Designing a helical minibinder against Bacillus ArsR

The site considered here on ArsR, a Bacillus member of a family of metal-sensing repressors, poses a problem of mixed chemistry. Leucine, valine and isoleucine side chains lie among charged groups and a short loop. A binder has to cover nonpolar surface while leaving its own charges, and those of the target, either paired or in water.

Target sequence: MKLVEKNLQTVTEKSVDMLKALGHPIRLQIVRYLISCKISNVTQIQTQLDIPQSTVSVHLAKLKSTRVLKSERRGLEMYYQVADNTAVDIVTLLCN

Starting binder, 78 residues: SRSSLEERLEQFENALDVFAEVLERYESGDPKEQKEQFKDRVDDMLDAFVDEDDEEDQQMAKRFRALARLIISIISNS

In silico complex, binder last:
Amino acid sequence: MKLVEKNLQTVTEKSVDMLKALGHPIRLQIVRYLISCKISNVTQIQTQLDIPQSTVSVHLAKLKSTRVLKSERRGLEMYYQVADNTAVDIVTLLCN
Amino acid sequence: SRSSLEERLEQFENALDVFAEVLERYESGDPKEQKEQFKDRVDDMLDAFVDEDDEEDQQMAKRFRALARLIISIISNS
């Protein structure tokens, strides 16, 4: 017995969640920056965007929870990169 | 030339909020009919506030229509 229908219902929900996550000026800037540099950590994002670390962390958490970004530990720092090709397409289309 | 990313990001935030709201009302049912309703709502939205004689509005409308087509492609990838 297949449960494909229940999984397909999440496609629209995932798309709405991703659009809501991208619908914020700071989060758009974070994603645009990560598209250009491929991978970065909180300190680099904070410095590049001139935004407090706590604010960057909140937005990174939102982008990660919606699967726009993924993270990995490298030494003592957490590094982030864009994980969703659809998010890349959306940001690229809107920002260029 | 206008290169202010901050101004463009505010316009993009508004557009993404509108598209998320329209897509959120996209409900179960006939997928083909639902996609046509989504297209119609997007066209109605753009017709309501885009000044056809304003070049900046026209360029933004092109980006928003391209975004709508991308979203339709995503939800119909099946």
């Amino acid at each position: 017995m297949k449960l494909v229908e229940k999984n397909l219902q999440t496609v629209t929900e995932k798309s709405v969640d991703m659009l809501k996550a991208l619908g914020h000026p700071i989060r758009l800037q974070i994603v645009r920056y990560l598209i250009s540099c491929k991978i970065s950590n909180v300190t680099q994002i904070q410095t590049q965007l001139d935004i407090p670390q706590s604010t960057v962390s909140v937005h990174l958490a939102k982008l990660k929870s919606t699967r726009v970004l993924k993270s990995e530990r490298r030494g003592l720092e957490m590094y982030y990169q864009v994980a969703d090709n659809t998010a890349v397409d959306i940001v690229t289309l809107l920002c260029n | 030339s206008r290169s202010s990313l901050e101004e463009r990001l505010e316009q993009f935030e508004n557009a993404l909020d509108v598209f998320a709201e329209v897509l959120e009302r996209y409900e179960s049912g006939d997928p083909k009919e639902q996609k046509e309703q989504f297209k119609d709502r997007v066209d109605d939205m753009l017709d309501a506030f885009v000044d056809e004689d304003d070049e900046e509005d026209q360029q933004m409308a092109k980006r928003f229509r391209a975004l709508a087509r991308l979203i339709i492609s995503i939800i119909s990838n099946s």

The starting binder meets the target through helices 1 and 3. Each design is made from the best one so far, called the parent, and is compared with it. All structures and changes in binding come from computer prediction, and none has been measured in the lab.

1. With the parent as the baseline, L16D lowers predicted affinity for the target. In the parent, L16 of helix 1 rests against the target's L22, G23 and L94, whereas the variant cannot be placed reliably. Aspartate probably pays heavily to give up its water in this nonpolar setting.

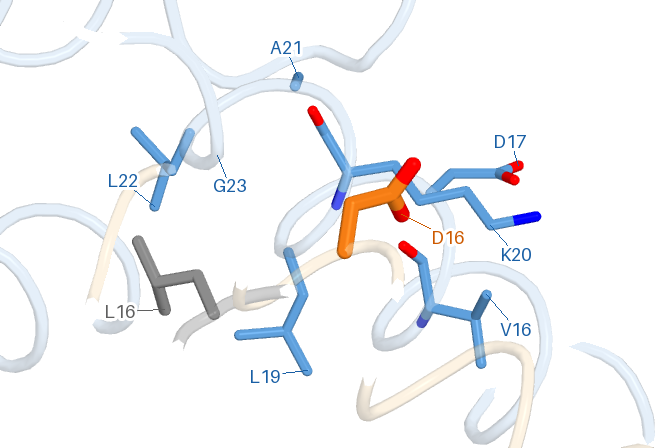
L16D laid onto the parent's pose near the target's L19, L22 and G23, with the old side chain in gray, the new one in orange and target residues in blue. These views use one predicted model apiece and draw its polar contacts as dashes; a bond that most other predictions lack is treated as absent in the text.

2. The R63L variant's predicted engagement with the target fades. R63, in helix 3, donates a hydrogen bond to the backbone of the target's L94 and lies against N96. The variant's pose is uncertain, but a leucine side chain cannot make that bond, which may account for the loss.

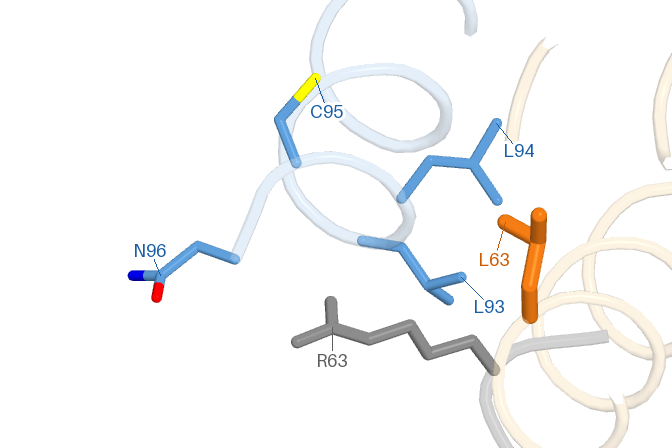
R63L laid onto the parent's pose, beside the target's L93, L94, C95 and N96.

3. In terms of binding the target, L16R with E24D is predicted to make the binder inferior to the parent. No dependable pose emerges. Arginine brings a charge to the nonpolar contact held by L16, while aspartate shortens the side chain that touches the target's V16 and forms a salt bridge with its K20. Either substitution could be responsible.

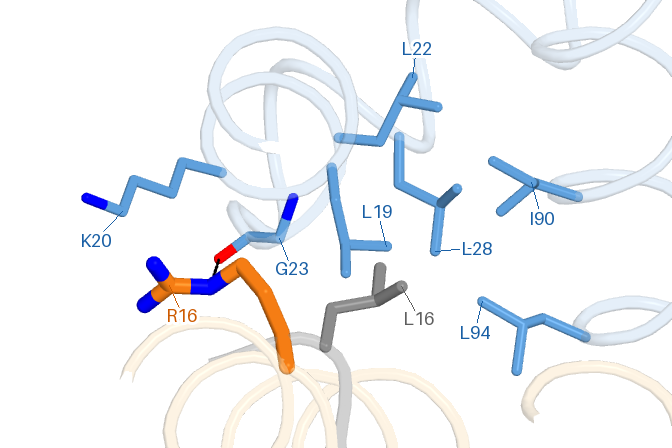
L16R with the target's L19, L22, G23, L28 and L94.

4. Relative to the parent, F12W lowers modelled affinity. F12 of helix 1 sits against the target's L28, L94 and C95, and with tryptophan the binder finds no clear placement. Both residues are aromatic, so the larger indole may simply fit this space poorly.

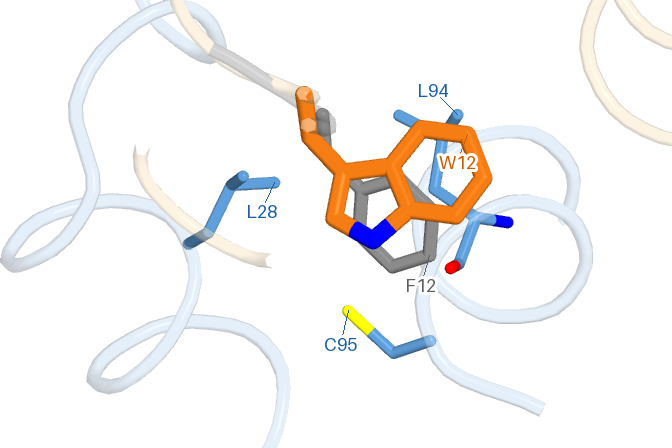
F12W beside the target's L28, L94 and C95.

5. With I71A, computed engagement with the target weakens. I71 reaches from helix 3 to the target's L19, and the variant's binding mode is unresolved. A methyl group probably falls short of that leucine, leaving nonpolar surface uncovered.

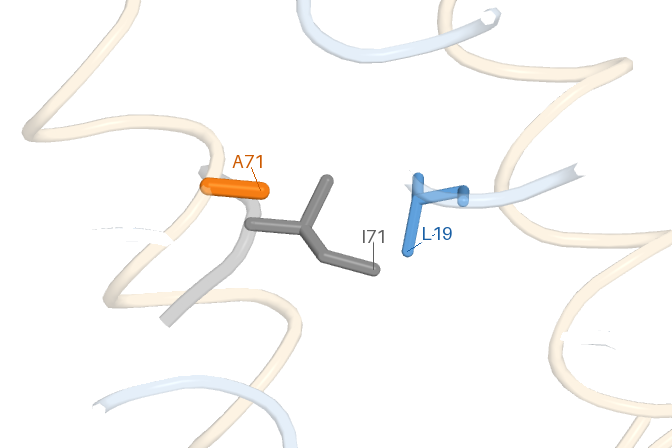
I71A and the target's L19.

6. Q59E is predicted to make the binder superior to the parent. Position 59, in helix 3, has no consistent contact with the target as either glutamine or glutamate. Elsewhere, the binder's A20 gains a contact with the target's L19, but how the substitution would cause this is unclear. Q59E is carried forward.

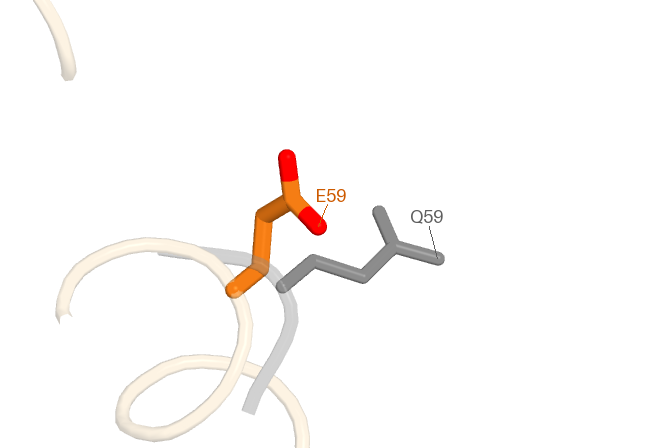
Q59E, with no target residue close enough to be drawn.

7. Against the new parent, E36R lowers predicted affinity. This helix 2 position makes no lasting contact with the target before or after the charge reversal, so the contacts do not explain the result.

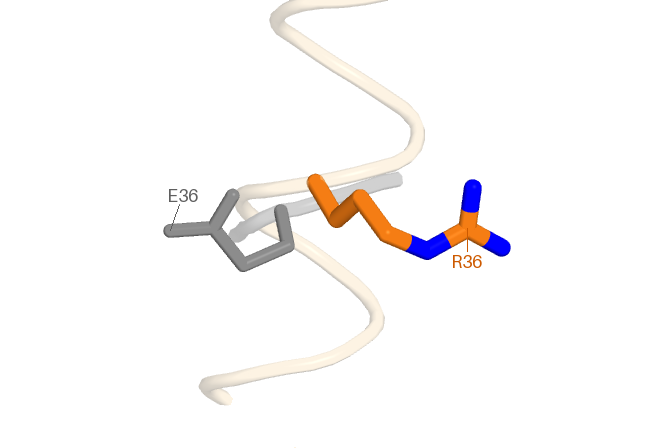
E36R with the parent laid onto the new pose and no target residue near enough to show.

8. The L70I variant's predicted engagement falls sharply. L70, in helix 3, lies against the target's D89 and I90, and the variant has no trustworthy pose. Isoleucine has the same atoms as leucine but branches at the beta carbon, next to the backbone. The inference is that shape matters here, and that hydrophobicity alone is insufficient.

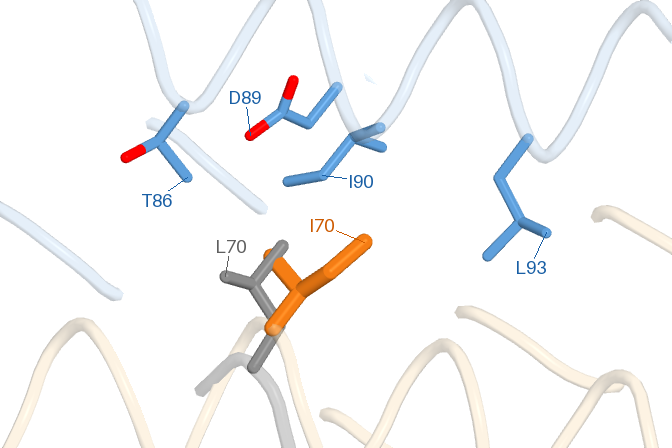
L70I among the target's T86, D89, I90 and L93.

9. L9I with R63K makes the binder far inferior to the parent in predicted binding. In the parent, L9 of helix 1 covers the target's P25, L28 and Q29, while R63 hydrogen-bonds to the backbone of the target's L93 and L94. The variant cannot be positioned with confidence. Both substitutions look conservative, yet one moves a branch and the other exchanges a guanidinium for a shorter amine side chain. Their effects cannot be separated.

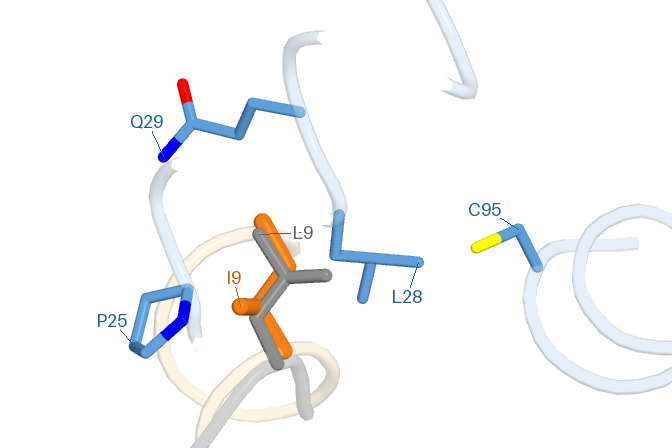
L9I beside the target's P25, L28, Q29 and C95.

10. Compared with the parent, L5D lowers computed affinity. L5, early in helix 1, only grazes the target's R32, whereas D5 forms a salt bridge with it. The binder's L9 also gains contact with R32, but the binder's R8 now lies close to that same positive charge. Repulsion may offset the new ion pair, which is probably worth little if it is exposed to water.

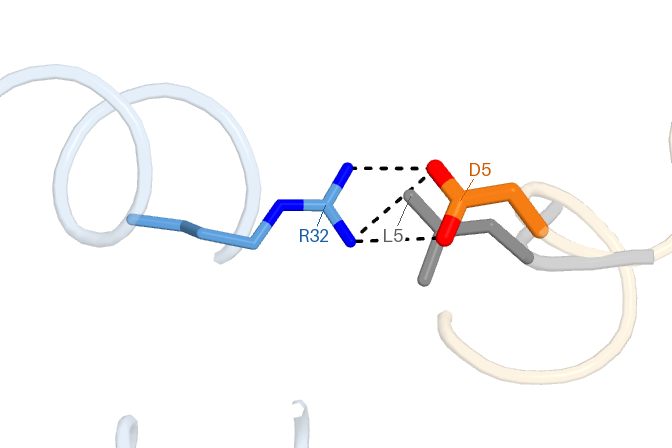
L5D and the target's R32.

11. With S73R, predicted engagement diminishes. S73 of helix 3 has no regular contact with the target, and the arginine variant yields no reliable complex. The contacts offer no explanation.

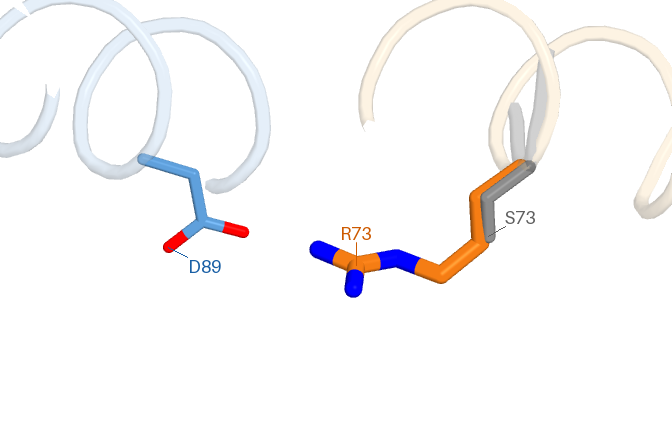
S73R near the target's D89.

12. F12N is expected to leave the binder inferior to the parent in binding. In this parent, F12 touches the target's L94 and C95, while the variant's placement is uncertain. Asparagine is smaller and polar. Taken with F12W, this suggests that the position needs a nonpolar group of about phenylalanine's size.

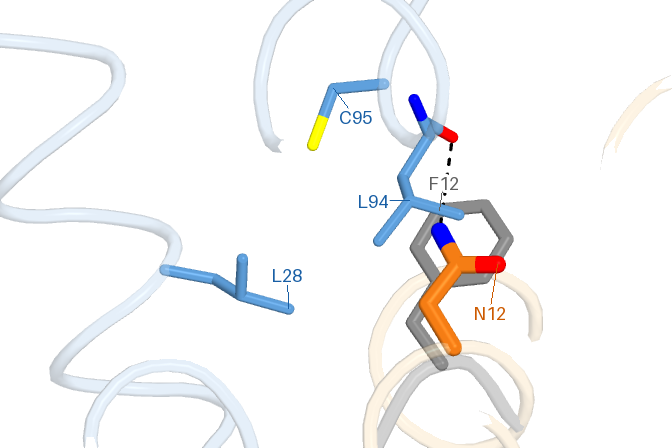
F12N with the target's L28, L94 and C95.

13. With the parent as the baseline, E13A greatly raises predicted affinity. The binder's E13, in helix 1, lies against the target's G23, H24 and P25, and alanine keeps those same neighbors. The gain therefore probably comes from what is removed: a carboxylate held against the loop with no salt bridge to repay its loss of water. Alanine also favors a helix and may let it settle closer. E13A joins Q59E in the parent.

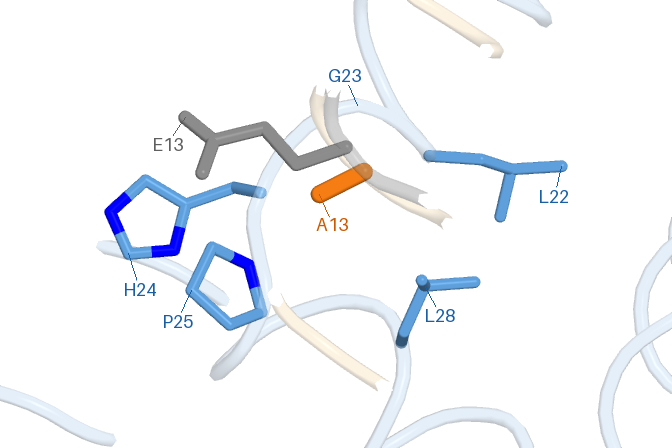
E13A facing the target's L22, G23, H24, P25 and L28.

14. The L16T variant's modelled engagement drops steeply. L16 now touches the target's L22, G23, L28 and L94. Threonine keeps L22 and G23 and picks up L19, but loses L28 and L94. The binder's E10 also leaves the target's P25, and the binder's E27 moves away from the like charge of the target's E13, without rescuing the design. As with the charged replacements, the likely problem is losing leucine's nonpolar fit across this patch.

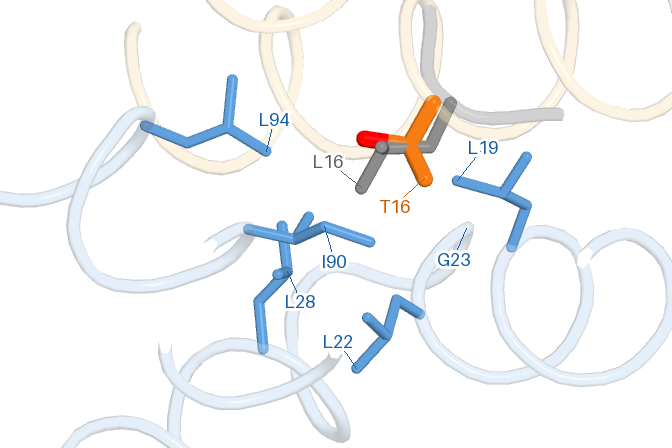
L16T among the target's L19, L22, G23, L28, I90 and L94.

15. In predicted binding, R63K with F64W makes the binder inferior to the parent. K63 retains both arginine's hydrogen bond to the backbone of the target's L94 and its contact with that residue. Next door in helix 3, F64 touches the same leucine, but W64 makes no stable contact with the target. That points toward the tryptophan, although neither substitution is tested alone.

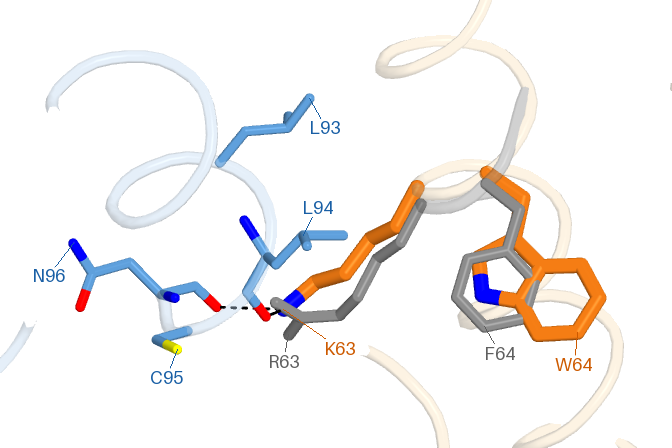
R63K and F64W beside the target's L93, L94, C95 and N96.

16. Relative to the parent, L9S with L16Y greatly lowers predicted affinity. The parent's L9 meets the target's P25, L28 and Q29, and its L16 meets L22, G23, L28 and L94. The variant has no well-defined pose. Serine removes nonpolar surface, while tyrosine puts a bulky ring and a hydroxyl where leucine fitted. Both are plausible causes.

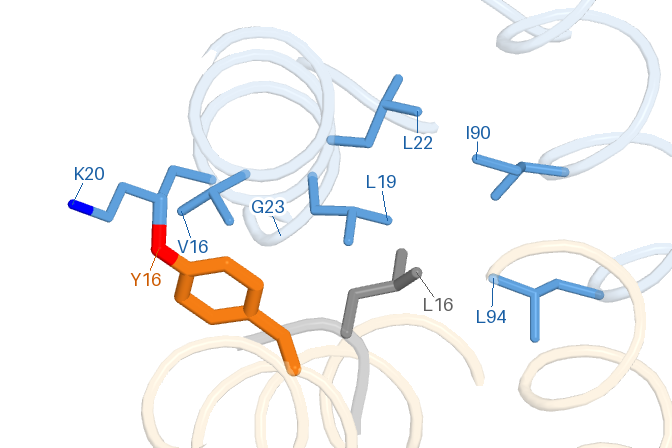
L16Y with the target's V16, L19, K20, L22, G23, I90 and L94.

17. With L5D and E27A together, predicted engagement intensifies. D5 turns leucine's contact with the target's R32 into a salt bridge, and the binder's L9 gains contact with R32 as well. Further along helix 1, E27 lay near the target's E13, while A27 only brushes the target's Q9 and T12. Relief of that repulsion is a reasonable explanation, since L5D alone fared worse in design 10. However, the parent has since acquired E13A, and E27A is never tested alone, so the credit stays with the pair. Both are carried forward.

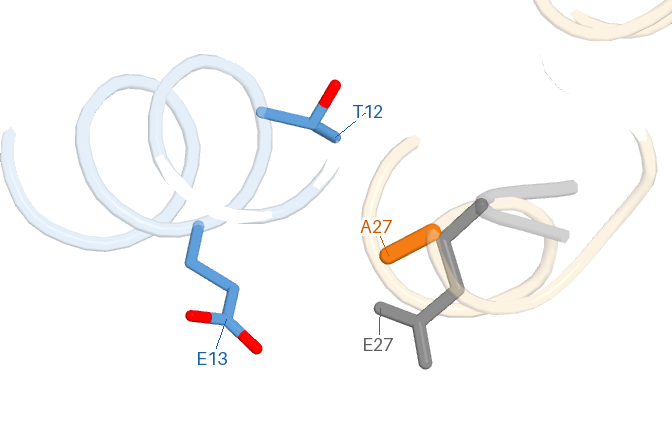
E27A near the target's T12 and E13.

Design 17 is the best overall. It carries L5D, E13A, E27A and Q59E, has a confidently modelled interface, and is predicted to bind far better than the starting binder.

Final binder: SRSSDEERLEQFANALDVFAEVLERYASGDPKEQKEQFKDRVDDMLDAFVDEDDEEDQEMAKRFRALARLIISIISNS

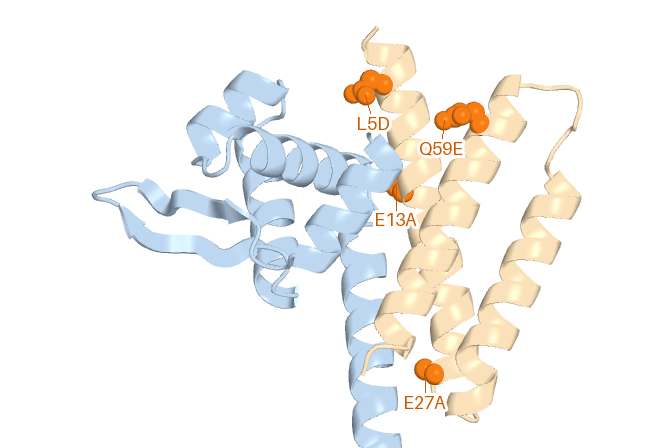
The final complex, with the target in pale blue, the binder in pale orange and the side chains that differ from the start as orange spheres.

For this target, the predictions favor a closely fitted nonpolar core. On binder helix 1, they favor leucine at 16, spanning the target's L22, G23, L28 and L94, and phenylalanine at 12, against L94 and C95. On helix 3, they favor leucine at 70, against the target's D89, I90 and L93, and isoleucine at 71, reaching L19. The binder's L9 and F64 are worth keeping too, though both were changed only in combination. Its L23, A66, L67 and I74 extend the contact surface but are untested.

Around that core, the predictions favor a small, uncharged residue at binder position 13, facing the target's G23 to P25, and a hydrogen-bond donor such as arginine at 63 for the backbone of the target's L94. The best design also pairs the binder's D5 with the target's R32 and its E24 with the target's K20, has no acid at 27 beside the target's E13, and hydrogen-bonds through Q34 to the target's T12. Glutamate at binder position 59 is favored for reasons the contacts leave open. The changes to avoid are charge or polarity in the core, larger rings or altered branching where a side chain already fits, and arginine at binder positions 36 and 73. A new salt bridge is no guarantee of a predicted gain, particularly when a like charge sits nearby.